# Nanobody design against a Staphylococcus replication initiator protein

The target is a replication initiator A N-terminal domain-containing protein from Staphylococcus.

Target sequence: MGQPNTKHFVIDKILFEKEEYRSLSDGAKLTYGILDDYIKVAIDNKWIDQDGIYIWISSEQLGYILNKSNNTVSKIKKELEEVGLLKQKRVGRSQPNKLYIAEPTE

Starting nanobody, numbered sequentially: EVQLVESGGGLVQPGGSLRLSCAASGGPLNRHIVGWFRQAPGKEREFVAAIDTRYGIAAYADSVKGRFTISADNSKNTAYLQMNSLKPEDTAVYYCAKYSSAAKFDWGQGTLVTVSS

The predicted pose of the binder on its target:
């Protein structure tokens, strides 16, 4: 499995500027930046379909990356979905959801 | 909105080369994931290649790895697909696509590539 760029990742300033994104918790904004960095992993793994590019990792793996509980990860995902920065697609039994992240709208 | 126009398709003999272009307008390409898909007659659209225009990271379908190269020139707001060692099975309509704020691909109109003797 590929790895993202390990030196740094980018937090888009629009998450602090546009009113609809200002309601996101600091954890959600941070998580978005981390997921965006995982797009490199998605490309390397060909996690790409006609619906988009998806990050296909488990909630447990995401929790480990974020150093957060599964409950916190679930709340963060809901925050991101509510503002349109994340879509999830259920794949099947015992499989992680596909996580489609969106570029922020200006 | 960013809009995509493909060009560079045509008829080429087996073993030949073509360079497809995907010019973007209405906004910069440098914040987008750009990809190429292709669709042969009677078949489903399939992934060919993608590049993250921010970092230059690319991936390829197994069927084209080593023969095709995706690149981007942010100064020209254009992505490219260099296709070498073309085979008859590469015949298809090639679509440029960008991944954007709706978490889905937006598609160009397509350009036909025919590999035939």
């Amino acid at each position: 499995m590929g790895q993202p760029n390990t030196k740094h990742f980018v937090i888009d300033k629009i998450l602090f500027e546009k009113e609809e994104y200002r309601s996101l918790s600091d954890g959600a904004k941070l998580t978005y930046g981390i997921l965006d960095d995982y797009i490199k992993v998605a490309i390397d793994n060909k996690w790409i379909d006609q619906d988009g590019i998806y990050i296909w990792i488990s909630s447990e793996q995401l929790g480990y990356i974020l150093n957060k509980s599964n409950n916190t990860v679930s709340k963060i995902k809901k925050e991101l979905e509510e503002v349109g920065l994340l879509k999830q697609k259920r794949v099947g039994r015992s499989q992680p959801n596909k996580l489609y992240i969106a570029e922020p709208t200006e | 909105e960013v809009q995509l126009v493909e060009s560079g398709g045509g008829l080429v003999q087996p073993g030949g080369s073509l360079r497809l272009s995907c010019a973007a307008s209405g906004g910069p390409l440098n914040r987008h994931i750009v990809g190429w898909f292709r669709q042969a007659p009677g078949k489903e659209r399939e992934f060919v290649a993608a590049i993250d225009t921010r970092y230059g990271i690319a991936a390829y379908a197994d069927s084209v790895k080593g023969r095709f190269t995706i690149s981007a020139d942010n100064s020209k707001n254009t992505a490219y697909l260099q296709m070498n060692s073309l085979k008859p099975e590469d015949t298809a309509v090639y679509y440029c696509a960008k991944y954007s704020s709706a978490a889905k691909f937006d598609w160009g109109q397509g350009t036909l590539v025919t590999v035939s003797s």

All structures and binding changes here are computed predictions, not experimental observations.

## R31L/A103V

This mutant is predicted to bind less strongly than the starting design. Binder R31, in CDR1, forms a salt bridge with target D12 that leucine cannot make. Binder A103, in CDR3, rests against target Y100 and A102. The mutant has no reliable modelled pose, so its contacts are unknown.

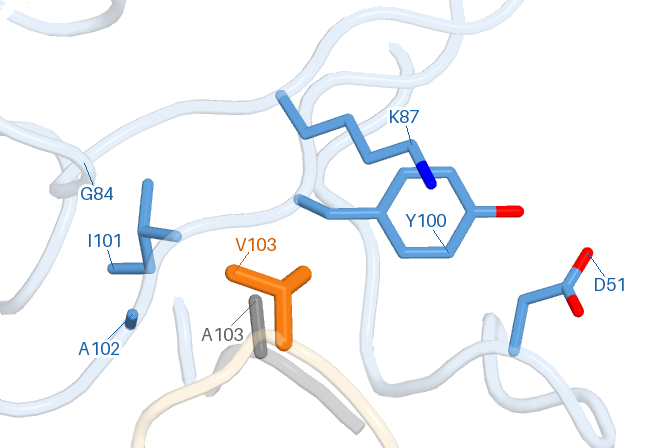
A103V near target K87, Y100 and A102, with the old side chain gray, the new one orange and target residues blue. Only one of the repeated predictions is pictured each time, with dashes for its possible hydrogen bonds; the text follows the consensus of the predictions, so the two can differ.

## S101D/K104Q

With S101D/K104Q, predicted binding stays about the same. Both CDR3 positions only brush the target before and after, 101 near target E103 and T105, and 104 near D51. Such marginal contact may explain why the added negative charge matters little. The starting design stays.

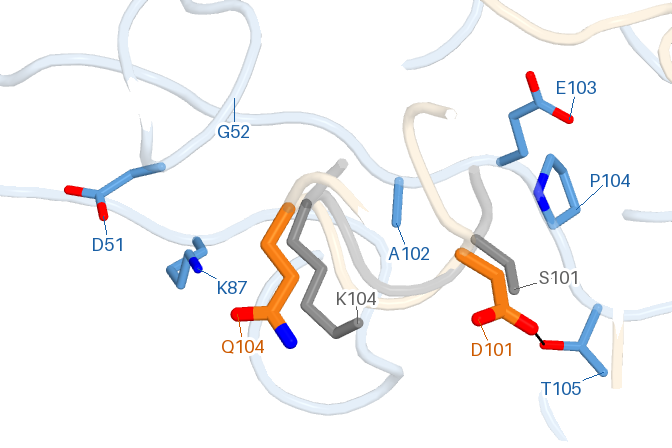
S101D/K104Q near target D51, K87, E103 and T105.

## A103V/K104G/F105W

These CDR3 changes are expected to make the binder superior to the starting design. Valine gives up a backbone hydrogen bond to target K87 but packs across L86, K87, Y100 and A102. Tryptophan keeps phenylalanine's contacts with target I48, G52 and I53, reaches Q50, and hydrogen-bonds to the D49 backbone. Glycine remains peripheral. Fuller packing plausibly helps, though no single change can be credited. This becomes the working design.

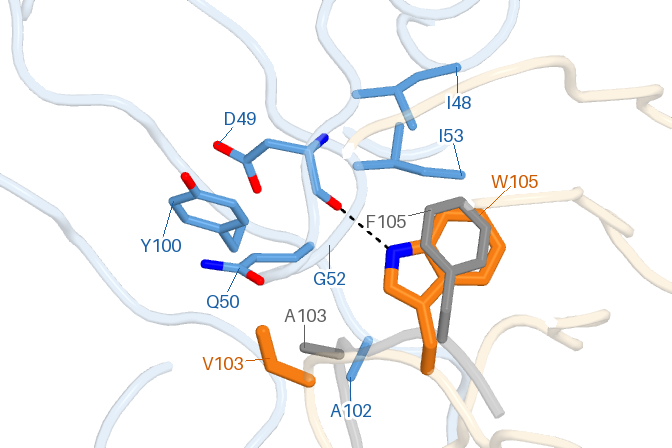
A103V and F105W among target I48, D49, Q50, I53 and Y100.

## H32R/S100G

The mutant's predicted binding matches the working design's. In CDR1, arginine trades histidine's hydrogen bond to target E103 for packing there and a salt bridge with D36. Meanwhile, CDR3 position 100 loses its backbone hydrogen bond to target E103, and binder D52 leaves target I43. Gains and losses may cancel, and neither change is kept.

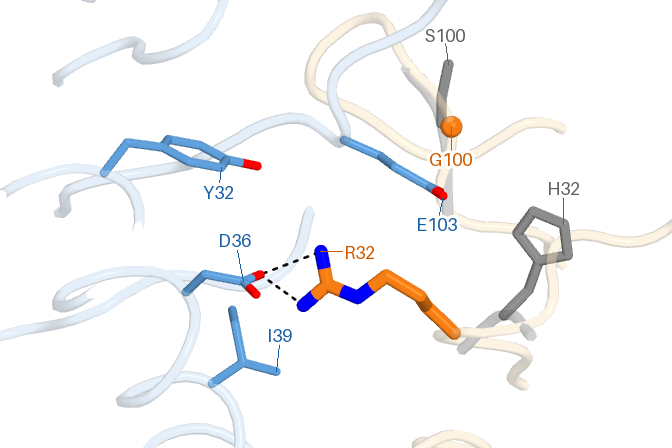
H32R/S100G near target D36 and E103.

## A59D/S101L

Introducing A59D/S101L weakens predicted binding sharply. Binder A59, in CDR2, sits against target I43, and binder S101 against T105. Pressing a carboxylate onto isoleucine is probably costly, but without a dependable pose the leucine cannot be cleared.

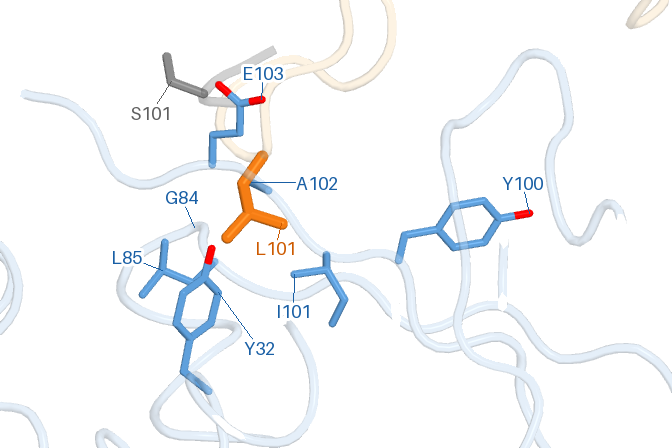
S101L, laid onto the earlier design's pose, near target G84, L85 and A102.

## R54W/Y99W/G104S

This combination is expected to be far inferior to the working design. Binder Y99, in CDR3, packs against target G52, I53 and I101 and hydrogen-bonds to the backbone of both isoleucines. Binder R54 and G104 make only glancing contact. Tryptophan might crowd position 99, but the model finds no convincing pose to test that idea.

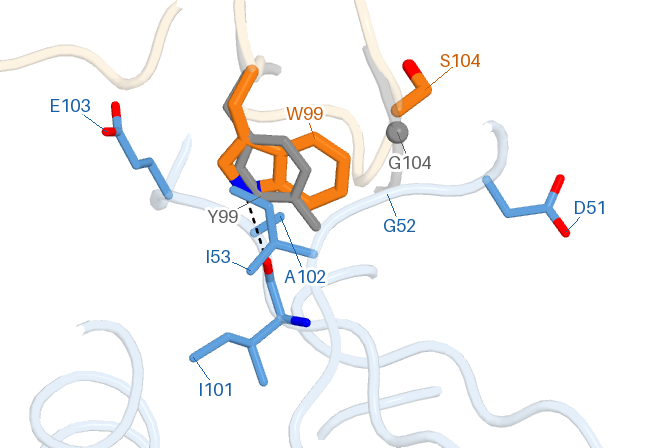
Y99W and G104S near target G52, I53 and I101.

## I33H/I57L

The mutant is predicted to bind more weakly than the working design. In CDR1, histidine keeps contact with target I53 and exchanges I43 for I39. In CDR2, leucine lies against target K40 as isoleucine did. The binder's framework also trades F37 packing on target Q50 for an R45 backbone hydrogen bond. A polar ring among isoleucines is the likelier liability.

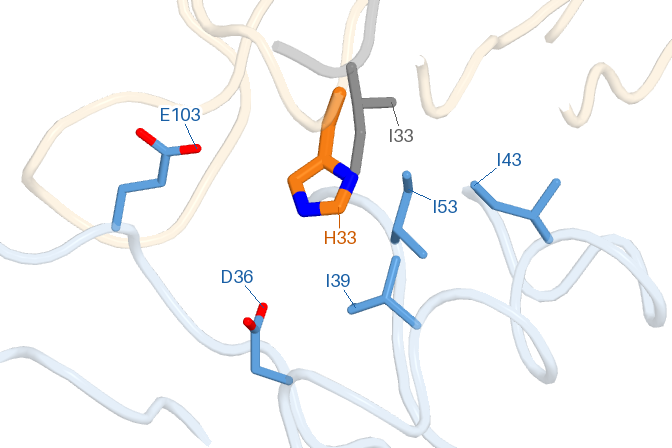
I33H among target I39, I43 and I53.

## Y99A/S101V

With Y99A/S101V, computed binding holds roughly level. Alanine loses all of tyrosine's steady contacts, valine only skims the target loop around T105, and binder I33 gains packing on target I39. The tyrosine thus appears dispensable despite its hydrogen bonds. The working design stays.

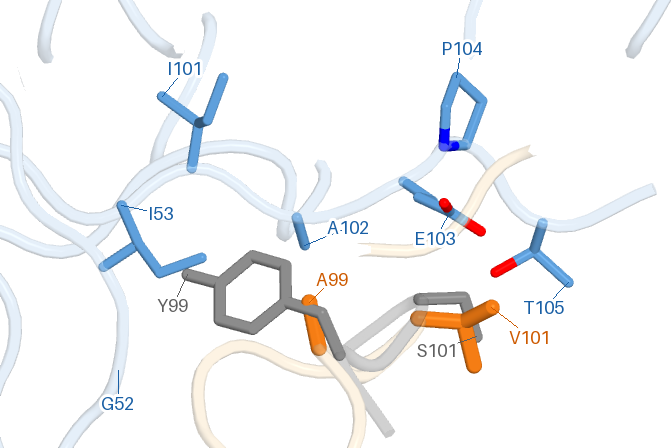
Y99A/S101V near target I53, I101 and T105.

## Y99S/S101G

This pair is expected to make the binder better than the working design. Serine 99 abandons tyrosine's contacts and hydrogen-bonds to target E103, while glycine 101 gives up packing on target T105. Binder I33 gains target I39, although contacts with target I43 and A102 are lost elsewhere. The polar contact or a more pliable CDR3 could be responsible. Both changes carry forward.

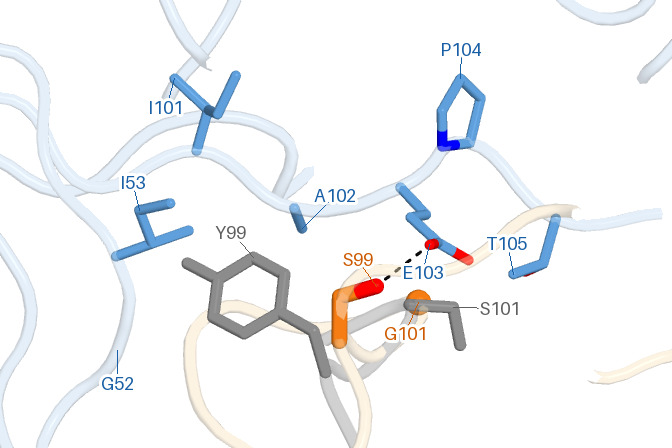
Y99S/S101G near target I53, E103 and T105.

## I33L/S99N

Predicted binding is weaker for this mutant than for the working design. Leucine shifts the packing at position 33 from target I39 to I43 and I53. Asparagine hydrogen-bonds to the target's I101 backbone instead of E103, and binder W107 loses target Q50. Losing the hold on E103 may contribute.

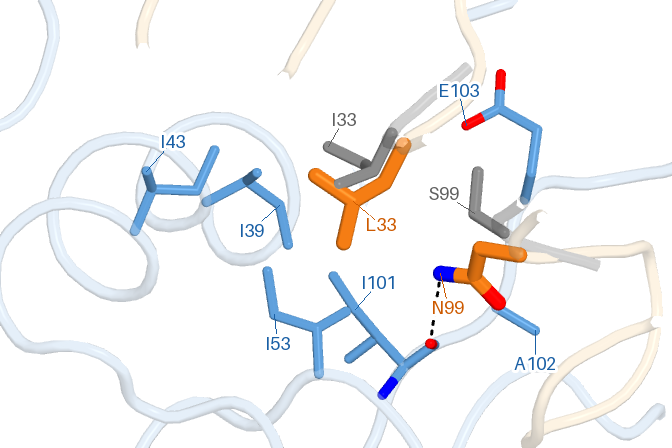
I33L/S99N near target I39, I43, I101 and E103.

## A58V/S99N

If A58V/S99N is introduced, binding is predicted to weaken. CDR2 position 58 merely grazes target I43 with either residue, while asparagine loses serine's hydrogen bond and packing with target E103. S99N is shared with the previous mutant, making it the likelier cause.

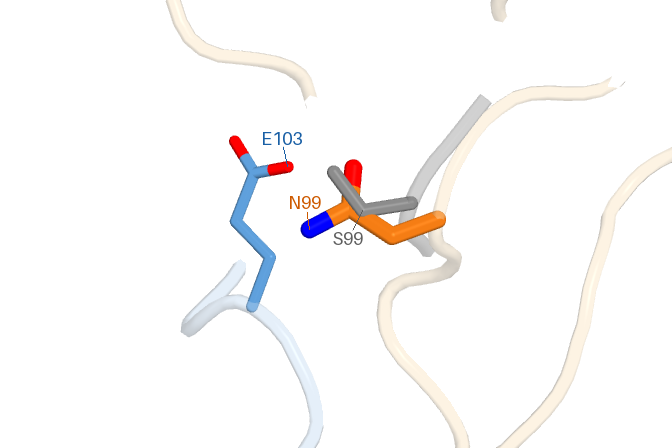
S99N beside target E103.

## H32R/S99L

H32R/S99L is expected to improve on the working design. Arginine replaces histidine's hydrogen bond to target E103 with salt bridges to D12 and D36, while still packing on E103. Leucine drops serine's hydrogen bond but spans target I53 and E103. Binder K98 gains a salt bridge with target E103, and binder R31 packs against it.

Positive charge seems to suit this acidic patch, and leucine the hydrophobic I53. H32R brought no predicted gain alongside S100G, so its accompanying changes probably matter. This is the new working design.

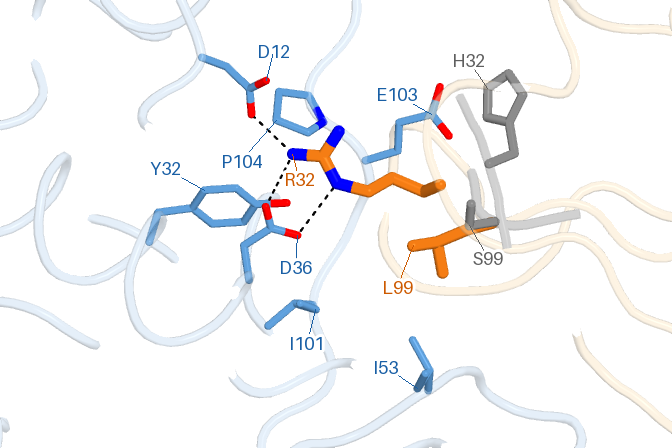
H32R/S99L among target D12, D36, I53 and E103.

## R54K/A102P

This mutant is predicted to bind far less strongly than the working design. Lysine preserves the charge at CDR2 position 54 but loses the salt bridge to target D36, only brushing V10. Proline stays peripheral, yet binder R32 loses its bridge to target D12, and binder K98 its bridge to E103. Either lysine's shorter reach or a stiffened CDR3 could unsettle this network.

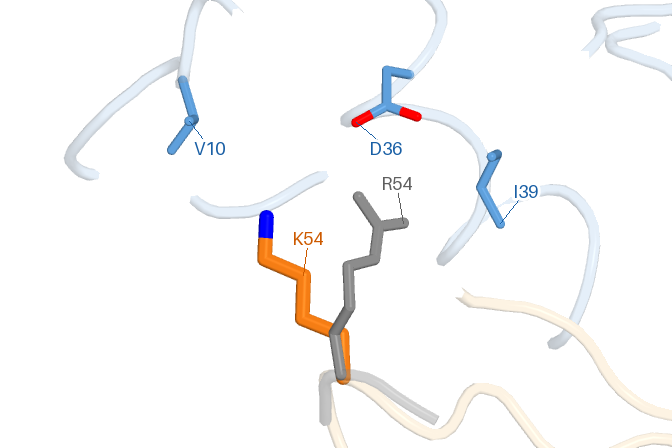
R54K near target V10, D36 and I39.

## I57Y/S100W

With I57Y/S100W, predicted binding falls steeply. Tyrosine keeps target K40 and adds I43, but tryptophan loses the backbone hydrogen bond to target E103. Binder R31 and L99 also leave that glutamate, and R32 loses target D12. The added bulk may displace CDR1 and CDR3.

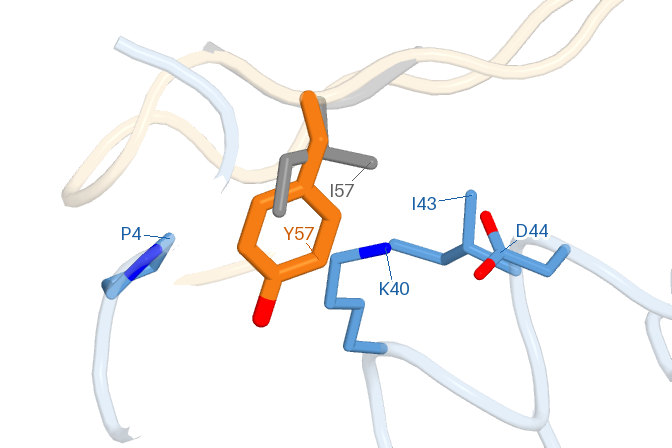
I57Y near target K40, I43 and D44.

## R31T/S100D

These changes are expected to leave the binder far behind the working design. Threonine hydrogen-bonds to target E103, and aspartate retains the backbone bond to it. However, binder R32 loses target D12 and E103, shifting toward I39, and binder I33 loses target I53. Removing a positive charge and adding a negative one beside an acidic patch plausibly outweighs the new bond.

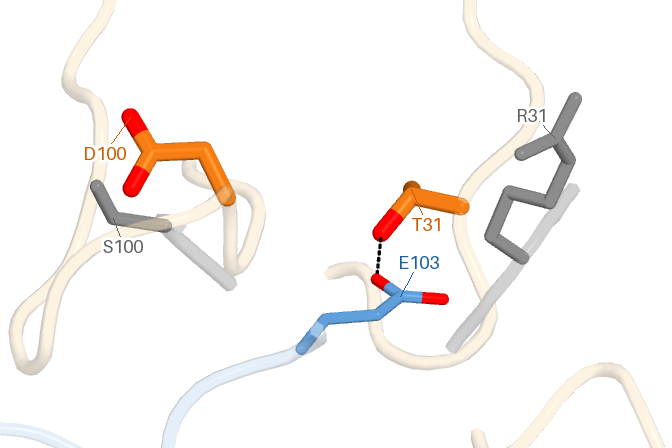
R31T/S100D beside target E103.

## Y55D/V103E

The mutant's computed binding is far weaker than the working design's. In CDR2, aspartate replaces a barely engaged tyrosine and forms a salt bridge with target K40, as does binder D52. Glutamate, however, forfeits valine's packing across target L86, K87, Y100, I101 and A102, and binder R32 loses target D12. The new bridges apparently cannot compensate.

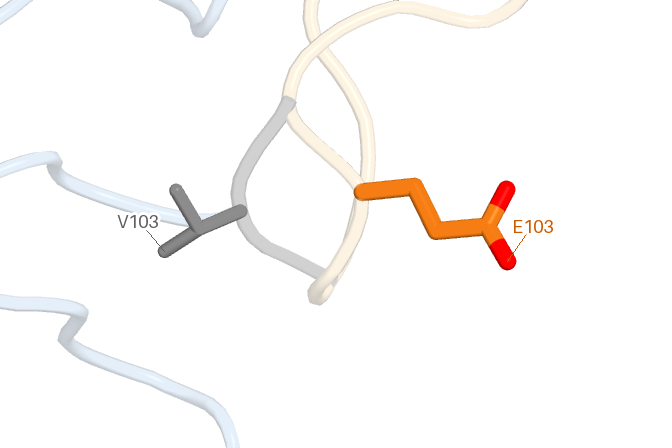
V103E, with the old binder laid onto the new pose and no target residue close enough to draw.

## R31L/R32Y/G101P

Introducing these changes weakens predicted binding. Leucine 31 makes no steady contact, and tyrosine 32 replaces the salt bridges to target D12 and D36 with a hydrogen bond to D36. Proline packs on target T105, but binder I33, L99 and V103 each lose some packing. The loss of CDR1's positive charge is a likely contributor.

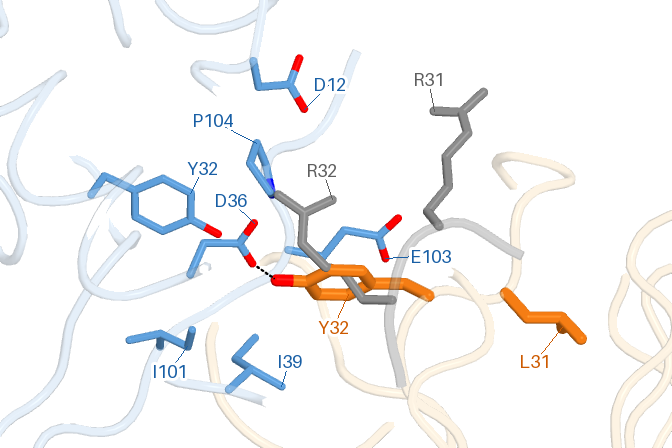
R31L and R32Y near target D12, D36 and E103.

## The final design

The best design carries H32R/Y99L/S101G/A103V/K104G/F105W. It is predicted to bind far better than the starting nanobody, with a confidently modelled interface.

Final sequence: EVQLVESGGGLVQPGGSLRLSCAASGGPLNRRIVGWFRQAPGKEREFVAAIDTRYGIAAYADSVKGRFTISADNSKNTAYLQMNSLKPEDTAVYYCAKLSGAVGWDWGQGTLVTVSS

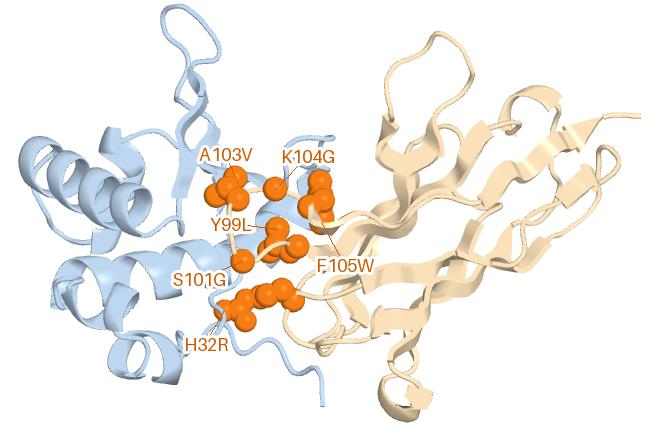
The final complex, with the target pale blue, the binder pale orange and side chains that differ from the start as orange spheres.

## What this target wants

The predictions favor positive charge facing target D12, D36 and E103. Binder R32 bridges to D12 and D36, R54 to D36, and K98 to E103, while R31 and the S100 backbone also engage E103. Every mutant replacing R31 or R54 is predicted to bind worse, though each carries other changes.

They also favor hydrophobic packing beside that patch: binder I33 on target I39 and I53, leucine at 99 on I53, valine at 103 against L86 and Y100, and tryptophan at 105 along the I48–G52 loop. Binder A59 and I57 cover the target helix at I43 and K40, and framework Y60 and D62 hold target K46. Binder positions 101 and 104 contribute little direct contact, and glycine serves at both.

The predictions argue against acidic residues at binder 59, 100 and 103, histidine at 33, asparagine at 99, and tryptophan at 99 or 100. These cautions are inferences from combined changes. A new hydrogen bond or salt bridge seems a poor trade when it costs existing packing or the contacts with the acidic patch.